Substitutions in a minibinder against an actinomycete polyketide cyclase

One arginine stood out on the target, a polyketide cyclase from Actinomycetes. It projected from a helix to meet a strand, a loop and a helix of the starting design, a minibinder of 79 residues. All structures and effects on binding described here were computed predictions, and none was measured in a laboratory.

Target sequence: MWKRYVRTAAWSSWAPQIRAVEAEAELRAGMRGRVVPVVGPGVDFVVEAVDHRARTWQWSVRMGPVRMRLWHGVRARMPSGTEAELRLDGPAPVVVAYAPLARRALRRLVRG

Starting binder: PPPPATYEEDEDGNMRLLQRANLALETEEQERRIMRFNRRLAMKQFRRLMRKKRAGKLSKKERAELKILILSMRIAARR

Backbone model:
């Protein structure tokens, strides 16, 4: 699961709406890039933090005058399994617009 | 059962939305509930922005937000 976040070439595996990622191959704090979606305009991003021990990372995305910040975390659950968390911070209309896609992404991540 | 999503909206129109997924807790019924909740949130924001649009008070940023929201709703309707 965590490797699917770290390897930018693997992002389409949990986010099928992503056609390509124009960025460094591995997630790094300060890294900039662009998500090329299957539908719609490209989305510029900056990775703000990556914590490999805690398995968390945070990034900001921009679409014209609109910005949104995302926080990701994964952790093991007892007795087994994995929990994935995603926090969206931004203008309410944008956050609710992306919530369904974010939900599907989380489900794909936990299924493997 | 724990809520699958929680949110806070401030008076400036910003929202913090937290979503979780866990294989042990995830059922088709729970997924349907989450998607209904997301649709309700989206409809609330759509009505708010449309009210502002009808009143002639929609900012440049809010026009971009409404376009994004409309696109999302059209994509969801196709599925």
């Amino acid at each position: 699961m965590w490797k699917r976040y770290v390897r930018t070439a693997a992002w389409s595996s949990w986010a099928p709406q992503i056609r390509a990622v124009e960025a460094e191959a591995e997630l790094r704090a300060g890294m900039r890039g662009r998500v090329v979606p299957v539908v719609g305009p490209g989305v510029d991003f900056v990775v703000e933090a990556v914590d490999h021990r805690a398995r968390t990372w945070q990034w900001s995305v921009r679409m014209g005058p609109v910005r949104m910040r995302l926080w990701h975390g994964v952790r093991a659950r007892m007795p087994s399994g994995t929990e994935a968390e995603l926090r969206l911070d931004g203008p309410a209309p944008v956050v609710v617009a992306y919530a369904p896609l974010a939900r599907r992404a989380l489900r794909r991540l936990v299924r493997g | 059962p724990p809520p699958p999503a929680t949110y806070e909206e401030d008076e400036d129109g910003n929202m913090r939305l937290l979503q979780r997924a866990n294989l042990a807790l995830e059922t088709e019924e729970q997924e349907r509930r989450i998607m209904r909740f997301n649709r309700r949130l989206a409809m609330k924001q759509f009505r708010r922005l449309m009210r502002k649009k009808r009143a002639g008070k929609l900012s440049k940023k809010e026009r971009a937000e409404l376009k994004i929201l409309i696109l999302s709703m059209r994509i969801a309707a196709r599925r």

That arginine was Arg103. Near it, the binder's second strand paired with a target strand from Ala84 to Gly90, while the binder's two helices covered a largely nonpolar stretch from target Ala92 to Pro100. Each mutant was made from and compared with the baseline, meaning the best design up to that point.

1. When the binder underwent the substitutions alanine 21 to methionine and glutamate 28 to aspartate, its complex with the target was predicted to form about as readily, so neither was kept. In the second strand, Met21 retained the backbone hydrogen bond to target Ala84 and reached beyond Leu106 to Arg103 and Arg107. In the first helix, the shorter Asp28 lost the salt bridges to target Arg107 and Arg111. A gain may have offset a loss, or both may have mattered little.

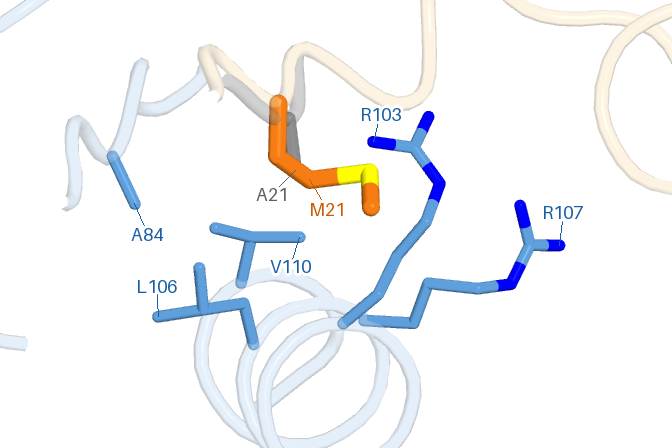
Alanine 21 to methionine, with the old side chain gray, the new one orange, and target Ala84, Arg103, Leu106 and Arg107 blue. Each close-up shows one of several predicted models, with close polar atoms joined by dashes; some don't hold up in repeat predictions, and the text doesn't count them.

2. The arginine 16 to tyrosine form of the binder gripped the target about as tightly in the model, and the baseline stayed. This second-strand arginine had formed a salt bridge with target Asp89 while lying close to the positive Arg87. Tyrosine simply rested against Arg87, so removing an attraction together with a repulsion may have been an even trade.

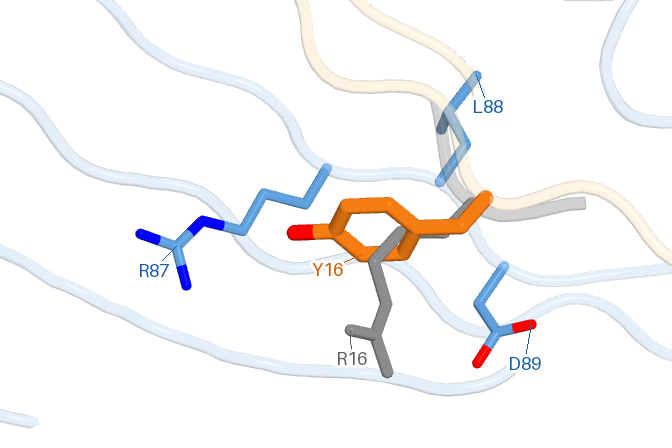
Arginine 16 to tyrosine, beside target Arg87, Leu88 and Asp89.

3. Following the substitutions arginine 20 to asparagine and glutamine 45 to glutamate, the binder was predicted to bind about as strongly as before, and both were dropped. On the second strand, Asn20 exchanged a salt bridge with target Glu85 for a hydrogen bond with Glu83. On the first helix, Glu45 touched target Ala92, Pro93 and Val96 just as the similarly shaped glutamine had.

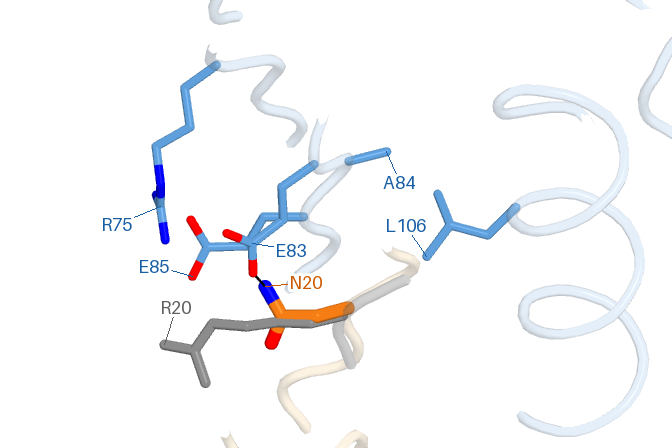
Arginine 20 to asparagine, near target Arg75, Glu83 and Glu85.

4. In models of the complex, the asparagine 22 to tyrosine mutant bound about as favorably as the baseline and was set aside. The loop asparagine had only grazed target Arg77, Thr82 and Glu83, whereas the larger ring lay against Arg77 and Glu83. Extra contact with these charged residues apparently counted for little.

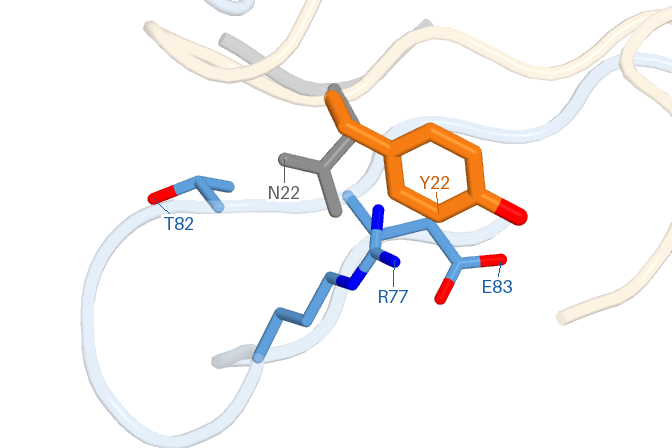
Asparagine 22 to tyrosine, with target Arg77, Thr82 and Glu83.

5. When lysine 61 to arginine was introduced, the predicted complex was essentially no different, and lysine stayed. Both side chains carried a positive charge, and from the second helix both merely brushed target Pro65 and Val66.

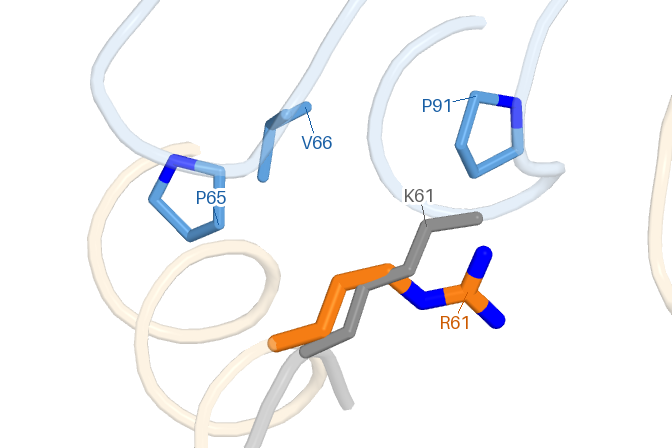
Lysine 61 to arginine, near target Pro65, Val66 and Pro91.

6. Carrying arginine 20 to isoleucine, the binder was expected to attach with about equal firmness, leaving the baseline unchanged. Isoleucine lay against target Glu83 and Glu85, and its backbone still hydrogen-bonded to Arg103. The salt bridge to Glu85 vanished, but so did a positive charge near target Arg75, which may have compensated.

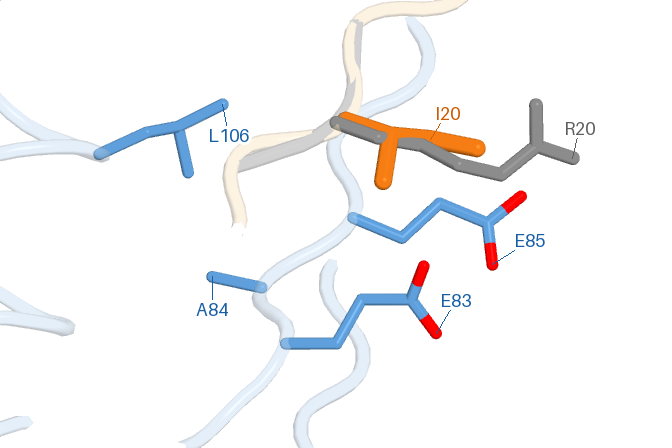
Arginine 20 to isoleucine, beside target Glu83, Ala84 and Glu85.

7. When the binder underwent arginine 20 to asparagine alone, its complex was predicted to form about as readily, and arginine was retained. Asparagine touched target Glu85 without a salt bridge and preserved the backbone bond to Arg103. Charged, nonpolar and polar residues had now fared alike, suggesting that this side chain mattered little.

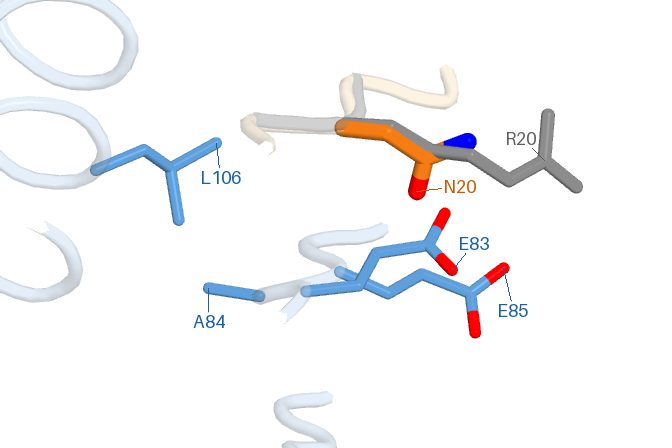
Arginine 20 to asparagine, with target Glu83, Ala84, Glu85 and Leu106.

8. The arginine 79 to glutamine form was predicted to grip the target more tightly, and it became the baseline. The binder's last residue had held a positive charge close to target Arg104. Neutral glutamine settled against that arginine instead, so relief of repulsion was the likely cause. Unlike the arginines at 16 and 20, this one had no salt bridge to lose.

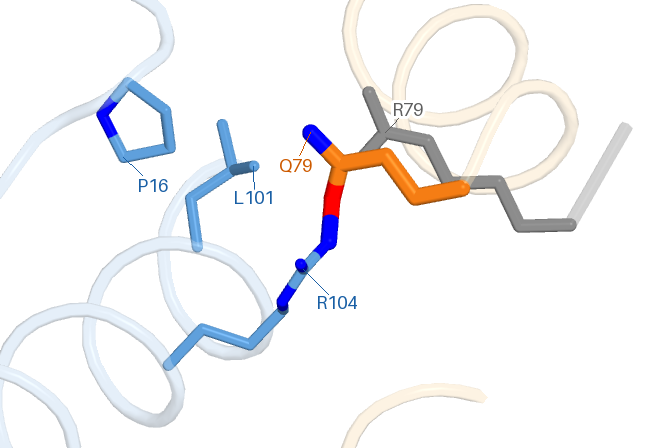
Arginine 79 to glutamine, near target Pro16, Leu101 and Arg104.

9. Following isoleucine 34 to glutamine and leucine 69 to tryptophan, predicted binding was far weaker, and the pair was rejected. In the baseline, Ile34 of the first helix had leaned on target Arg103, and Leu69 of the second on Ala97. The mutant could not be placed reliably on the target, so its contacts were unknown. A bulky tryptophan may have crowded the interface, or a polar glutamine may have loosened the packing, but neither was tested alone.

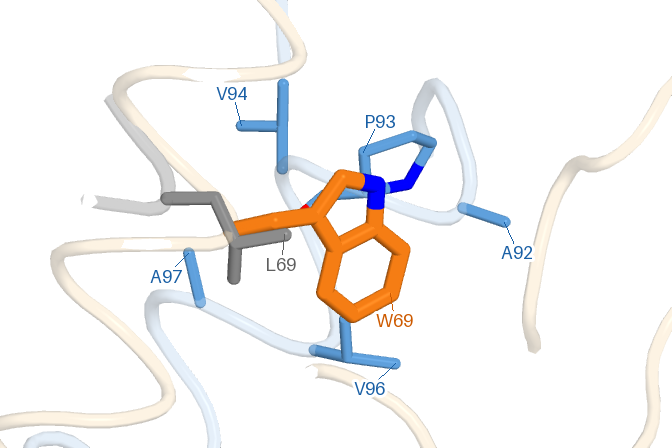
Leucine 69 to tryptophan, laid onto the earlier design's pose, with target Pro93, Val94, Val96 and Ala97.

10. In the modelled complex, the glutamate 28 to arginine mutant bound about as favorably as the baseline and was not adopted. Reversing the charge removed a salt bridge to target Arg107 and left no lasting contact. That bridge seemed dispensable, perhaps because binder Glu31 also paired with Arg107.

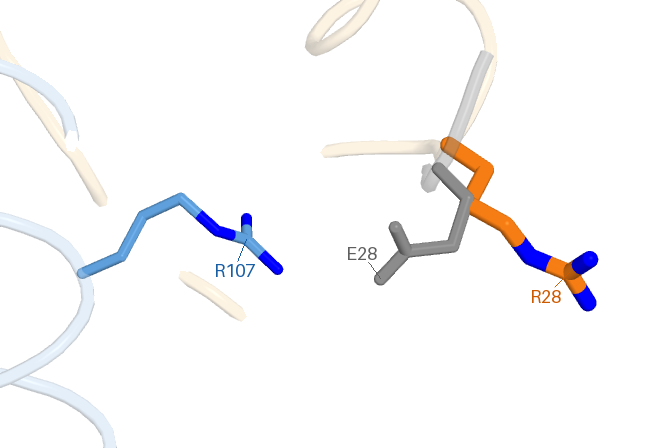
Glutamate 28 to arginine, with target Arg107.

11. When alanine 21 to valine was introduced, the computed complex was tighter, and this mutant became the baseline. Valine kept the backbone bond to target Ala84 and the contact with Leu106, and it traded Val110 for Arg103 and Arg107. Methionine had reached the same residues in mutant 1 without a gain, although alongside another substitution, so contacts alone did not explain the result. Valine's compact, branched shape, which generally suits strands, may have made the difference.

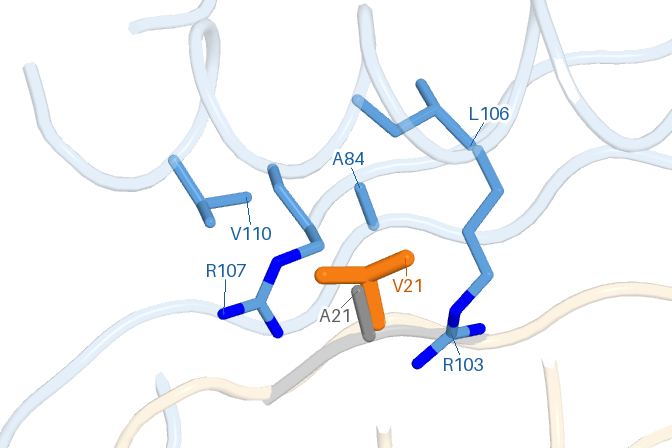
Alanine 21 to valine, among target Ala84, Arg103, Leu106, Arg107 and Val110.

12. Carrying serine 72 to glycine, the binder was predicted to attach with much the same firmness, so the baseline held. Removing this second-helix side chain left only a faint touch on target Ala97. Nearby, binder Ile68 gained contact with target Val94, possibly making up the loss.

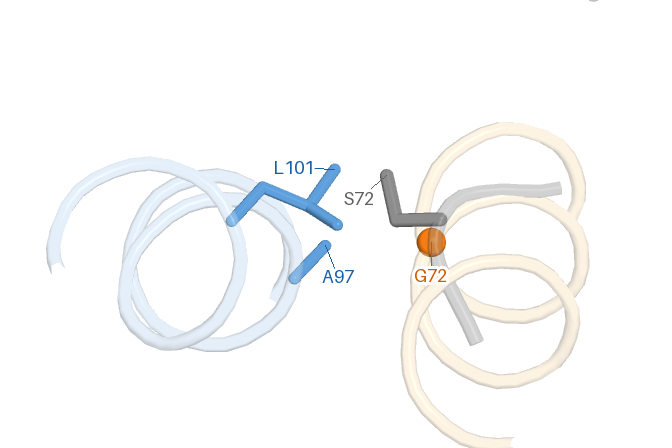
Serine 72 to glycine, beside target Ala97 and Leu101.

13. When this later baseline underwent arginine 16 to tyrosine, its complex was expected to form about as readily, and the substitution was not kept. As in mutant 2, tyrosine lay against target Arg87 and gave up the salt bridge to Asp89 at no evident cost.

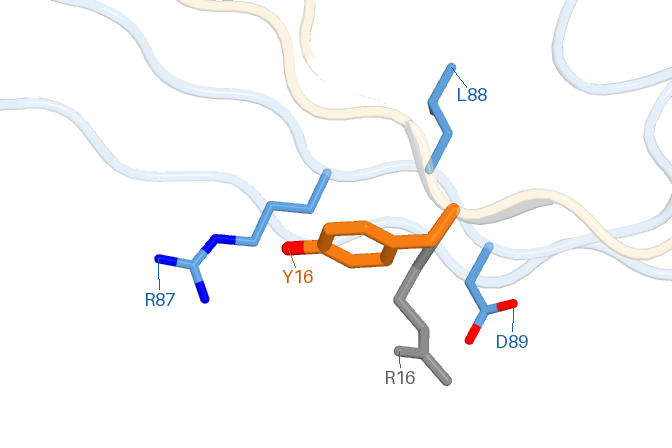
Arginine 16 to tyrosine, with target Arg87, Leu88 and Asp89.

14. The alanine 64 to leucine form gripped about as tightly in the prediction, and alanine stayed. From the second helix, alanine had touched only target Pro65, while leucine also reached Met63 and Val66. The nonpolar chemistry matched, and the contacts did not explain why it brought no benefit.

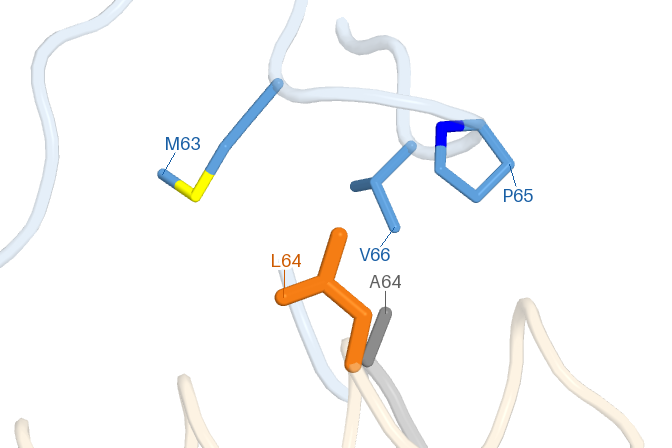
Alanine 64 to leucine, near target Met63, Pro65 and Val66.

15. Following methionine 15 to tyrosine, the binder was predicted to bind more weakly, so methionine was retained. Both residues made the second strand's backbone bond to target Gly90, and both touched Ala92, Val95 and Val96. Surrounding contacts shifted, with some gained and that between binder Glu9 and target Ala92 lost, but they offered no clear cause. Flexible methionine may have fitted this nonpolar patch better than a rigid ring bearing a hydroxyl.

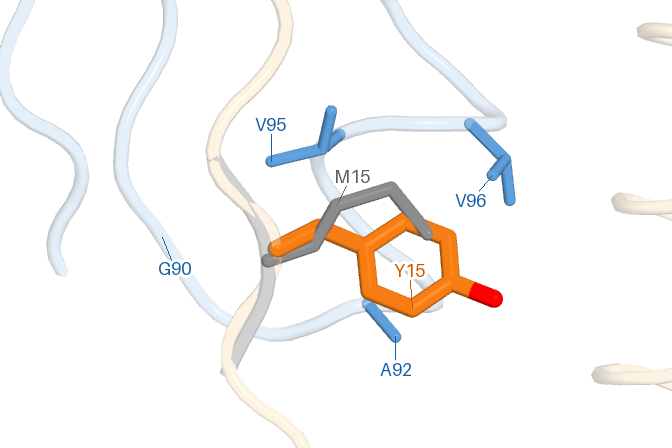
Methionine 15 to tyrosine, with target Gly90, Ala92, Val95 and Val96.

16. In models of the complex, the mutant combining glutamate 26 to threonine with serine 72 to glycine bound more favorably than the baseline and replaced it. Loop residue 26 lost its salt bridges to target Arg103 and Arg107, and Gly72 only skimmed Ala97 and Leu101. However, Arg103 gained hydrogen bonds to binder Gln19 and to the backbone of binder Pro4, so removing the glutamate may have freed it for other partners. Glycine alone had changed little in mutant 12, which pointed to the threonine or to the two acting together.

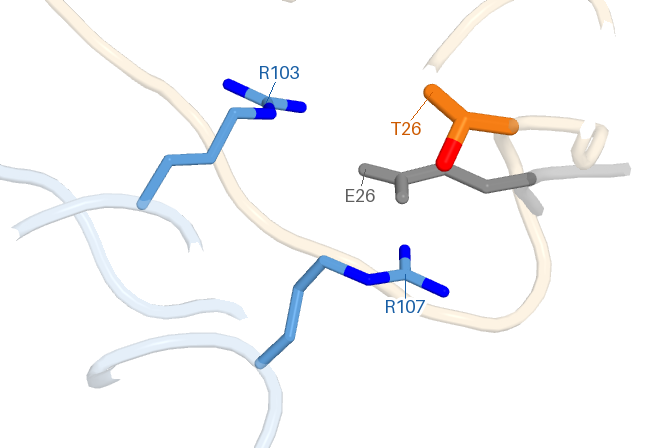
Glutamate 26 to threonine, beside target Arg103 and Arg107.

17. When arginine 16 to tyrosine and leucine 71 to isoleucine were introduced, the predicted complex was weaker, and neither was carried forward. Tyr16 again lost the salt bridge to target Asp89. In the second helix, Leu71 had rested on target Val39, which isoleucine scarcely reached. Tyrosine had been harmless on earlier baselines, so suspicion fell on isoleucine, whose branching suits helices less well, though it was never tested alone.

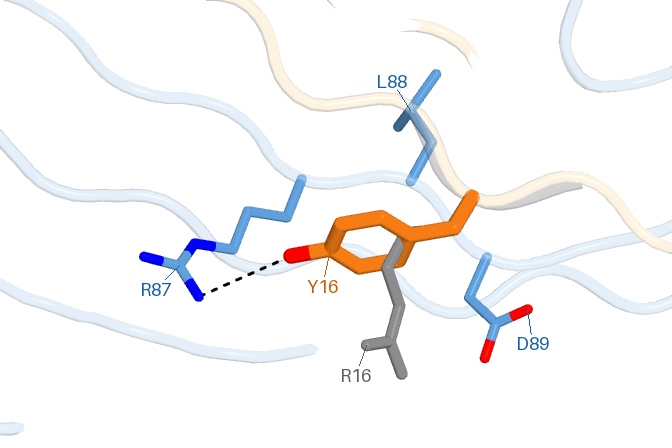
Arginine 16 to tyrosine, near target Arg87, Leu88 and Asp89.

18. Carrying isoleucine 75 to valine, the binder was expected to attach with about equal firmness, and the baseline stood. The smaller side chain still reached target Leu101 from the second helix, so the extra carbon of isoleucine appeared unnecessary.

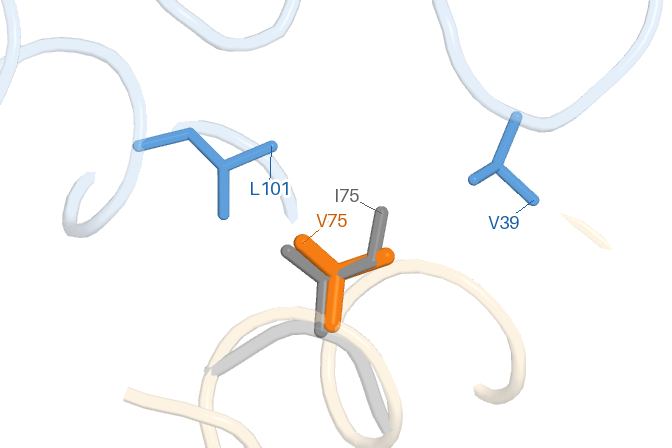
Isoleucine 75 to valine, with target Val39 and Leu101.

The best design overall was mutant 16, which combined alanine 21 to valine, glutamate 26 to threonine, serine 72 to glycine and arginine 79 to glutamine. Its predicted binding ranked far above that of the starting design, and its interface was modelled with confidence.

Final binder: PPPPATYEEDEDGNMRLLQRVNLALTTEEQERRIMRFNRRLAMKQFRRLMRKKRAGKLSKKERAELKILILGMRIAARQ

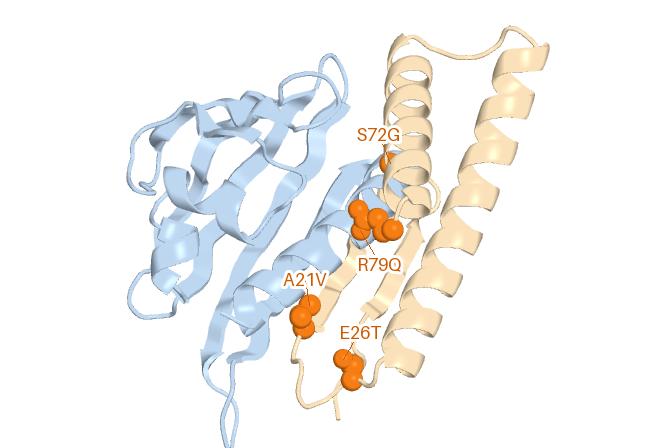
The whole final complex, with the target pale blue, the binder pale orange and the side chains that differ from the start as orange spheres.

Against this target, the predictions favored a binder strand paired backbone to backbone with target Ala84 to Gly90, through binder positions 15, 17, 19 and 21. The side chains at those positions met the target's helical surface, with flexible, nonpolar methionine at 15, leucine at 17, hydrogen-bonding glutamine at 19 and compact valine at 21. The binder's helices added aliphatic contacts, including Ile34 with target Arg103, Leu69 with Pro93 and Ala97, and Leu71 with Val39. The predictions disfavored tyrosine at 15, glutamine at 34 combined with tryptophan at 69, and isoleucine at 71 combined with tyrosine at 16.

Around the target's arginines, the predictions favored selective use of charge. Binder Glu31 remained paired with target Arg103 and Arg107, but neutral threonine was preferred at 26, at least alongside glycine at 72. Facing target Arg104, position 79 did better with a neutral amide than with a positive charge. Binder positions 20, 22, 28, 61, 64 and 75 tolerated the substitutions tried, and added contact there was not enough to improve predicted binding.